Sequence variants of a minibinder against a bacterial 2Fe-2S ferredoxin

The target is a bacterial 2Fe-2S ferredoxin.

Target sequence: MPQIHFIQVDGSTKTIDAPVGLSVMEVAVKHAMDKIEGACGGSLACATCHVYVHPDWWDKVMPDEGDISEAEEDMLDLAFNLTKRSRLSCQIIVTDKLDGLVVALPGSKPDWL

Starting binder sequence: GPEEFLGFRIDVTILSVDLNGSGEKRIEARALVEDPRAGSAVTFSFVVDEEEIRRYRDVVGADTYEAIAMALLRDHVRENADLFVRVFERMAQ

Here is the predicted structure of the unmutated complex.
């Protein structure tokens, strides 16, 4: 089963078992991560599932068709604290290739951000 | 509380007040921005760091975290008003 590492605001890391087929947001919500809410359930009507993706994982979390959708980009552009590592976690689907994925919650300050 | 600003209905909710690993204060808030004509709304979370708290405290005068977060949201909406319109138009399709 894939594992995902979530860097918390305090700098600690939570490592969570992430079943294939769930989104990263669904994994986080299931484990009661207060900083990721998924208020719109992944419908791209919110940015409450905003995360930062570690650079080593950036290419692996991209959609199979290449780039982030225009709808995701528009939603991200409304987010505060936007960086070039920002994604909406509802748009990242867990696969076996993502075992070991590192993401950081908004408000955290990882060295790679 | 909710207010009307530049044709949108906006509101904030304070979710937490934390310290980061360096002991600096941070506020996490949730923003709601609604187009009242269509009933469409977007929400997003944001963090206000200690420098922003200090800056907005001077401008706002009345030091509640809600008032600080709302002032920051007003500036964000003002700076991105056209983008909010574009997003609301996309949601209406």
């Amino acid at each position: 089963m894939p594992q995902i590492h979530f860097i918390q605001v305090d700098g600690s890391t939570k490592t969570i078992d992430a079943p294939v087929g769930l989104s990263v947001m669904e994994v986080a919500v299931k484990h009661a991560m207060d900083k990721i809410e998924g208020a719109c359930g992944g419908s791209l009507a919110c940015a409450t599932c905003h995360v930062y993706v570690h650079p080593d994982w950036w290419d692996k979390v991209m959609p199979d068709e290449g780039d982030i959708s225009e709808a995701e980009e528009d939603m991200l552009d409304l987010a505060f604290n936007l960086t070039k590592r920002s994604r909406l976690s509802c748009q990242i689907i867990v696969t076996d290739k993502l075992d070991g994925l590192v993401v950081a919650l908004p408000g955290s300050k990882p060295d790679w951000l | 509380g909710p207010e009307e600003f530049l044709g949108f209905r906006i509101d904030v909710t304070i979710l937490s007040v934390d310290l980061n690993g360096s002991g600096e204060k941070r506020i996490e808030a949730r923003a709601l921005v609604e187009d009242p004509r269509a009933g469409s709304a977007v929400t997003f979370s944001f963090v206000v760091d200690e420098e922003e708290i200090r800056r907005y405290r001077d401008v706002v005068g009345a030091d509640t975290y809600e008032a600080i977060a709302m002032a920051l949201l007003r500036d964000h909406v003002r700076e991105n008003a056209d983008l909010f319109v574009r997003v609301f138009e996309r949601m209406a399709q």

All structures and binding effects here are computed predictions, and none has been tested experimentally.

The first design carries F44L, and predicted engagement of the target intensifies. On binder strand 4, phenylalanine lies against target A47 and F80, whereas leucine meets L78 and F80. The more flexible side chain probably fits this hydrophobic patch better, even though binder S16 loses its hydrogen bond to target K35. This becomes the running best.

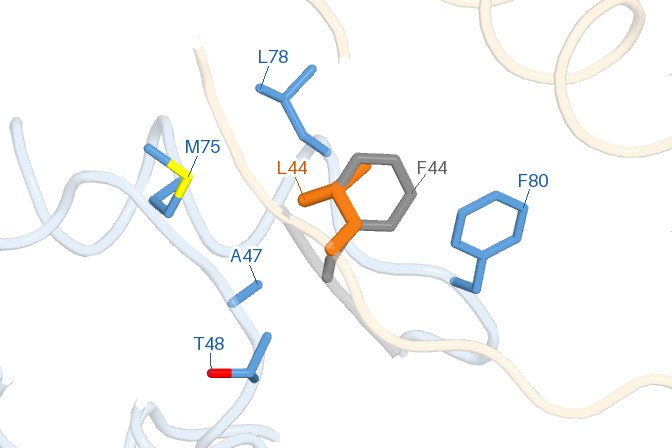
F44L with target A47, T48, M75, L78 and F80, showing the old side chain in gray, the new one in orange and target residues in blue. These views use one predicted model apiece and draw its polar contacts as dashes; the description keeps to bonds found in a majority of the models.

E28W and F84D come together, and their expected effect on affinity is detrimental. On strand 3, tryptophan still touches target K35 but cannot replace the glutamate's salt bridge. On helix 2, aspartate puts a charge against hydrophobic target L78. Either could explain the loss, which comes despite a new salt bridge from binder D49 to target K109. Both are dropped.

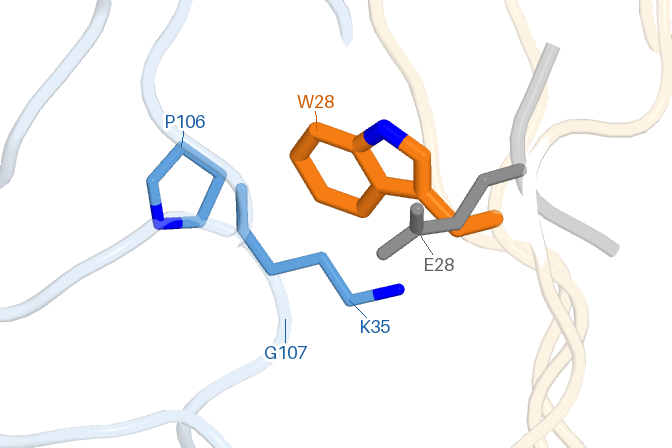
E28W with target K35, P106 and G107.

In the L19R design, the modeled interaction is preserved. Neither side chain at this strand 2 position makes lasting contact with the target. Binder R26 settles against target V9 to no clear benefit, and the running best stays as it is.

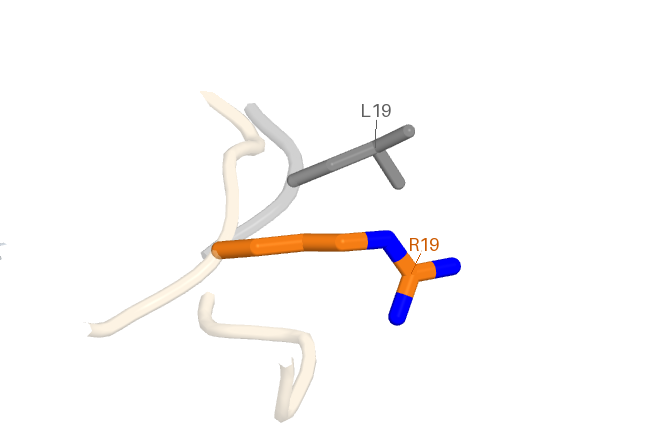
L19R, with no target residue near enough to draw.

With H76R and F84V, both on helix 2, predicted engagement persists about unchanged. Histidine hydrogen-bonds to the backbone of target L78, while arginine reaches the backbones of D77, L78 and A79, and both touch F80. Valine keeps the phenylalanine's contact with target L78. Extra hydrogen bonds might offset a smaller hydrophobic side chain, or both mutations might be neutral. Neither is kept.

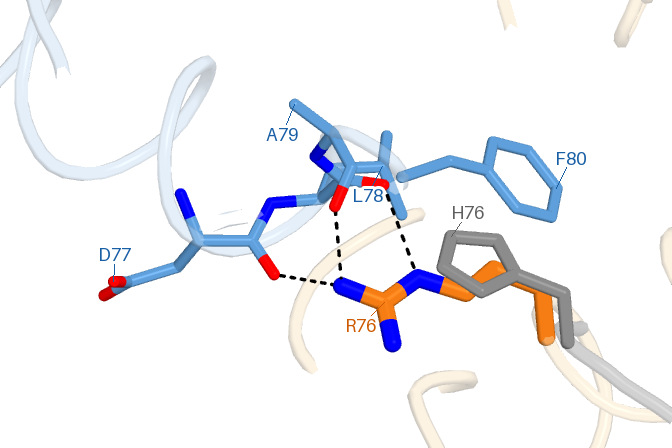
H76R with target D77, L78, A79 and F80.

For E4R with R9L, no real effect on affinity is expected. These positions, on strands 1 and 2, have no persistent target partner before or after, which may be why altering their charges matters little. The running best still carries only F44L.

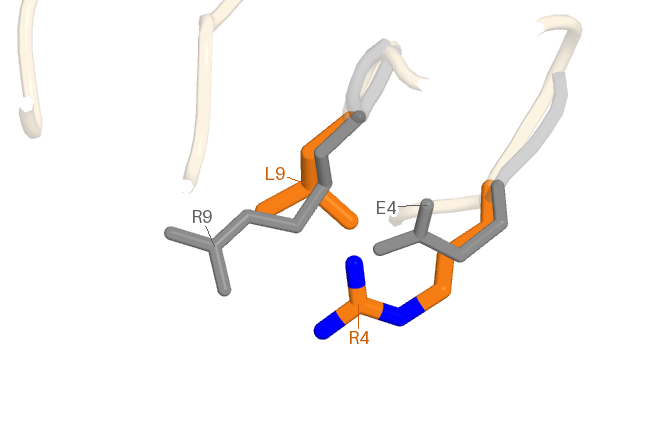
E4R and R9L, with no target residue near enough to draw.

In the R30N design, the computed interaction is preserved. The strand 3 arginine's salt bridge to target E37 gives way to a hydrogen bond from asparagine, and binder A31 gains contact with target F80. A positive charge seems dispensable here, but the mutation is not adopted.

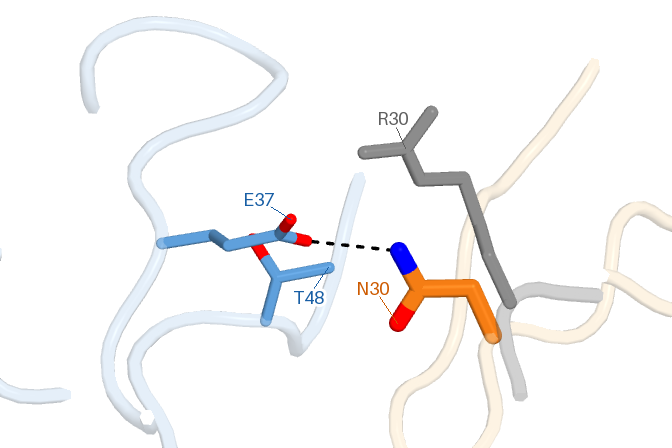
R30N with target E37 and T48.

Predicted engagement by the F46N design holds about level. On strand 4, asparagine retains the phenylalanine's contact with target F80 and adds a hydrogen bond to target N81. That bond may make up for the lost aromatic surface. The running best keeps F46.

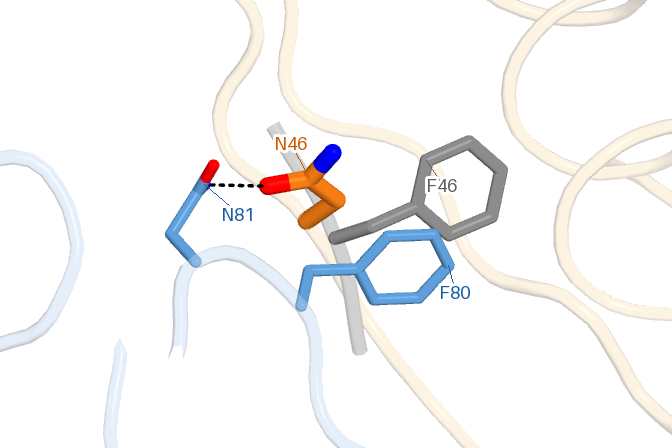
F46N with target F80 and N81.

Combining L44F and S45D has a detrimental effect on predicted affinity. Restoring phenylalanine trades target L78 for A47 again, undoing the first design's favorable change. Next along strand 4, aspartate rests against target T48, which serine only grazes, and brings a negative charge near target E37. The reversion could account for the loss by itself, so the aspartate's share is unknown. Both are discarded.

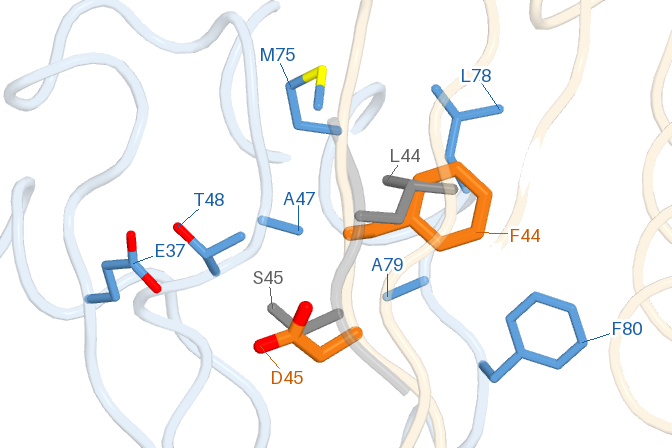
L44F and S45D with target E37, A47, T48, M75, L78, A79 and F80.

In the T43I design, the modeled interaction is maintained. Both residues sit against target A39 and T48, and both form a main-chain hydrogen bond from strand 4 to the backbone of target A47. That bond needs no particular side chain, which may explain the tolerance. T43 stays.

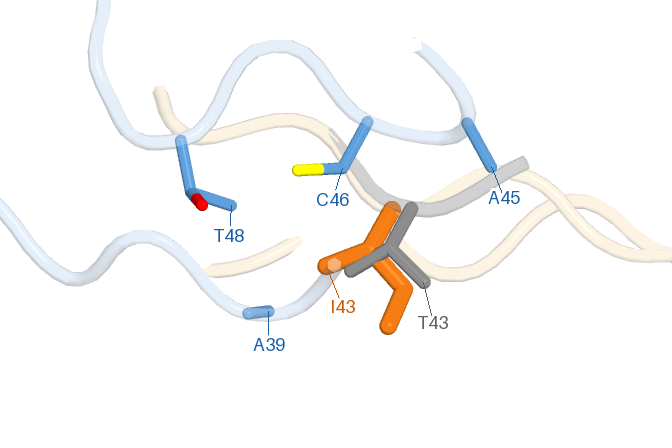
T43I with target A39, A45, C46 and T48.

With L15H, computed engagement is essentially unchanged. The strand 2 leucine only brushes target E37, and histidine finds no stable partner, so little appears to be at stake. The mutation is set aside.

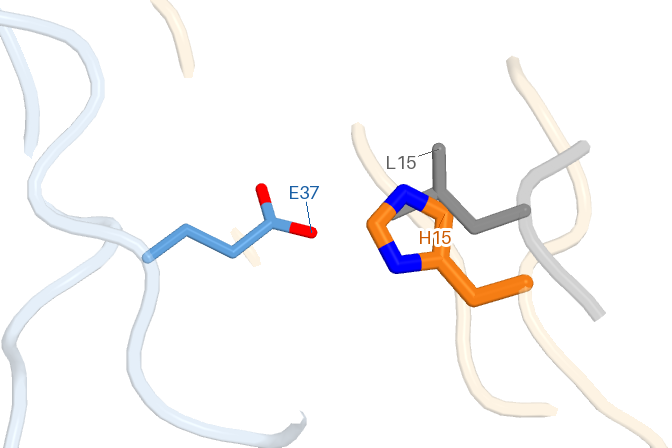
L15H with target E37.

The expected effect of R26Y on affinity is beneficial. In the running best, this strand 3 arginine just skims target V9, whereas tyrosine packs against it. An aromatic ring plausibly covers a valine better than a flexible, charged side chain does. Although binder L83 loses contact with target L78, R26Y joins F44L in the running best.

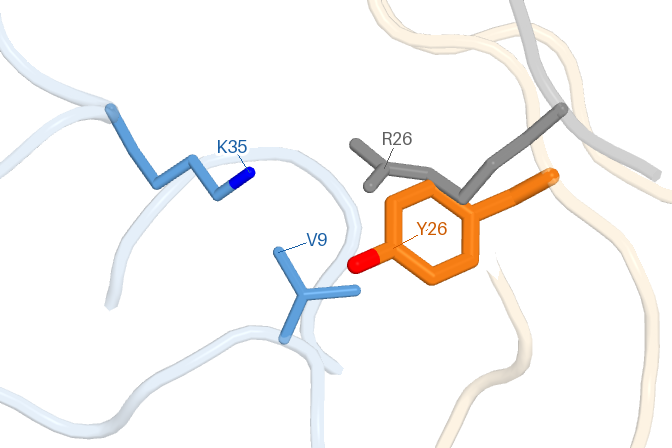
R26Y with target V9 and K35.

In the design with V42F and V47Q, both on strand 4, the predicted interaction is preserved. Phenylalanine extends the valine's contact with target M75 to A45, C46, A47 and L78, and glutamine touches target P106 as well as G107. However, binder E28 loses its salt bridge to target K35, so gains and losses may cancel. Neither mutation goes forward.

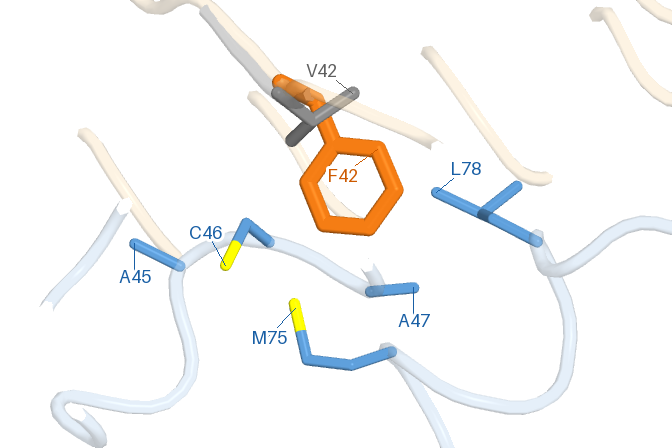
V42F with target A45, C46, A47, M75 and L78.

Modeled engagement by the S45V design stays about the same. Serine on strand 4 has only glancing contact with target E37, A47, T48 and F80, while valine sits against T48. The added packing apparently counts for little, and S45 is retained.

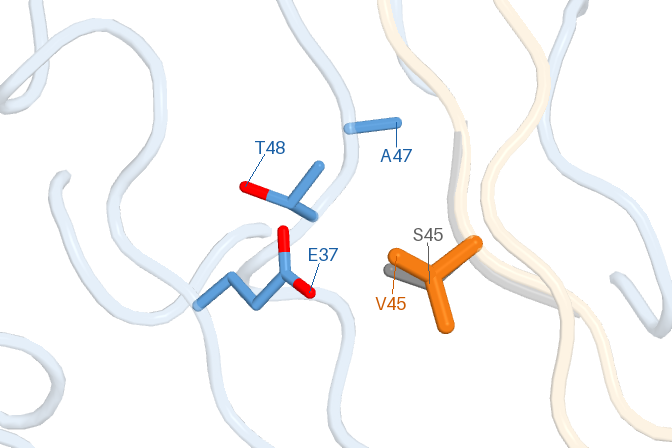
S45V with target E37, A47 and T48.

For L83K, the predicted effect on affinity is beneficial. Both side chains on helix 2 lie against target D77, and lysine is probably a better neighbor for that acid, although no salt bridge between them is seen. Binder V42 also gains contact with target L78, and binder R90 with target A71. L83K enters the running best.

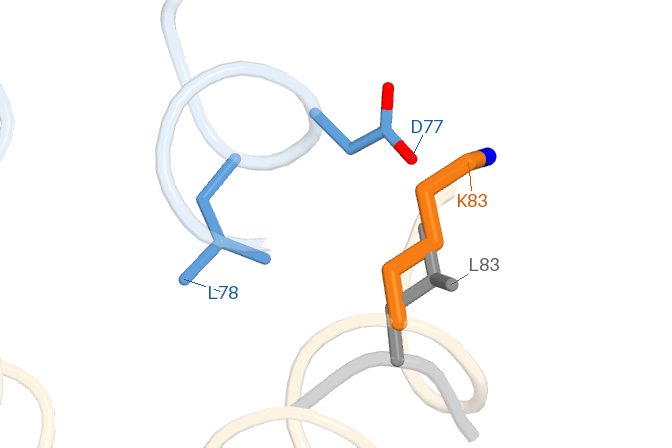
L83K with target D77 and L78.

With R30L and T43I, the computed interaction is preserved. Leucine on strand 3 gives up the salt bridge to target E37, and isoleucine again reproduces the threonine's contacts. New packing of binder L15 on target E37 and binder A31 on target F80 may compensate. As with R30N, the salt bridge looks optional. The running best is unchanged.

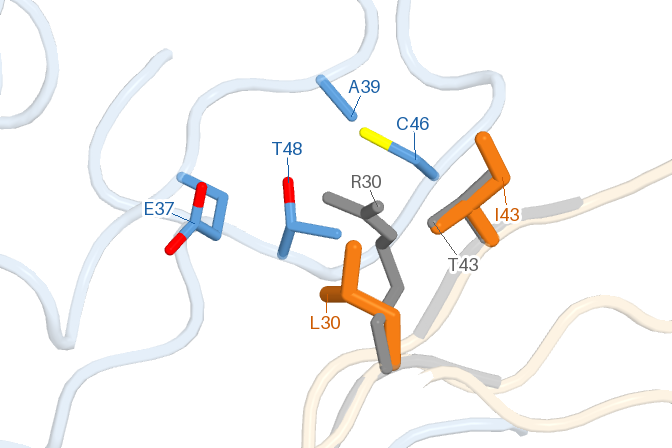
T43I and R30L with target E37, A39, C46 and T48.

With G21L and L72K, predicted engagement intensifies. In a binder loop, L21 keeps the glycine's backbone hydrogen bond with target D10 and adds a side chain against G11 and S12. On helix 2, K72 touches target F80 as leucine does. Binder N20 and Y26 also gain contact with target D10, and binder V47 with target V9, while binder R90 stops packing against target E70 and A71. Fuller coverage of the target's V9 to S12 stretch is a plausible cause, but neither mutation is tested alone. Both are kept.

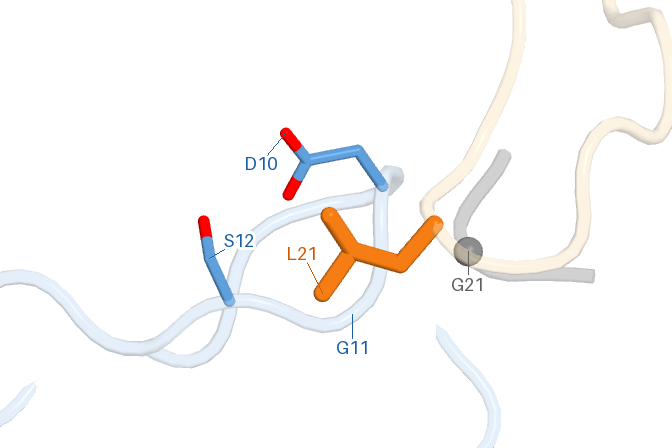
G21L with target D10, G11 and S12.

The best design overall combines G21L, R26Y, F44L, L72K and L83K, and is predicted to bind far better than the start.

Final binder sequence: GPEEFLGFRIDVTILSVDLNLSGEKYIEARALVEDPRAGSAVTLSFVVDEEEIRRYRDVVGADTYEAIAMAKLRDHVRENADKFVRVFERMAQ

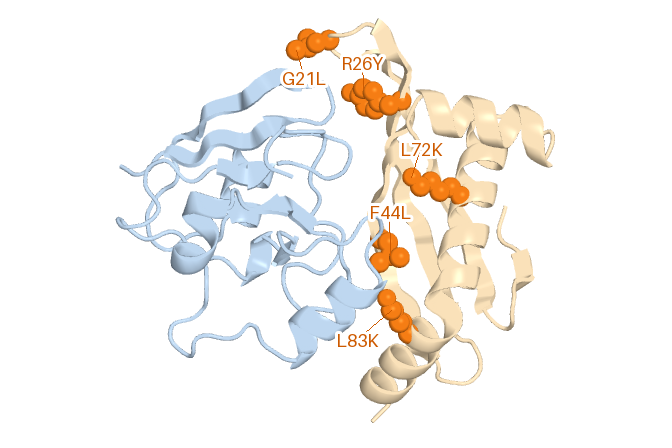
The final complex, with the target in pale blue, the binder in pale orange and side chains that differ from the start as orange spheres.

The predictions favor a largely hydrophobic center over target M75, L78 and F80, supplied by binder V42, L44, F46, L73, F84 and V87, with leucine preferred to phenylalanine at 44. Hydrogen bonds to the target backbone accompany it, from the main chain of binder position 43 and the side chain of H76. Target F80 also tolerates some polar neighbors, namely asparagine at binder 46 and, alongside G21L, lysine at 72.

Around that center, the models favor positive residues at binder 83, 86 and 90, facing target D74 and D77, and tyrosine at 26 against target V9. The best design also has leucine at 21 over target G11 and S12, and acids at 28 and 49 paired with target K35 and K109.

The combinations to avoid, on these predictions, are tryptophan at binder 28 with aspartate at 84, and phenylalanine at 44 with aspartate at 45. Little is expected from mutating binder 4, 9, 15 or 19, which have little or no contact with the target, and the added contacts tried at 42, 45 and 76 bring no predicted gain in the designs that carry them.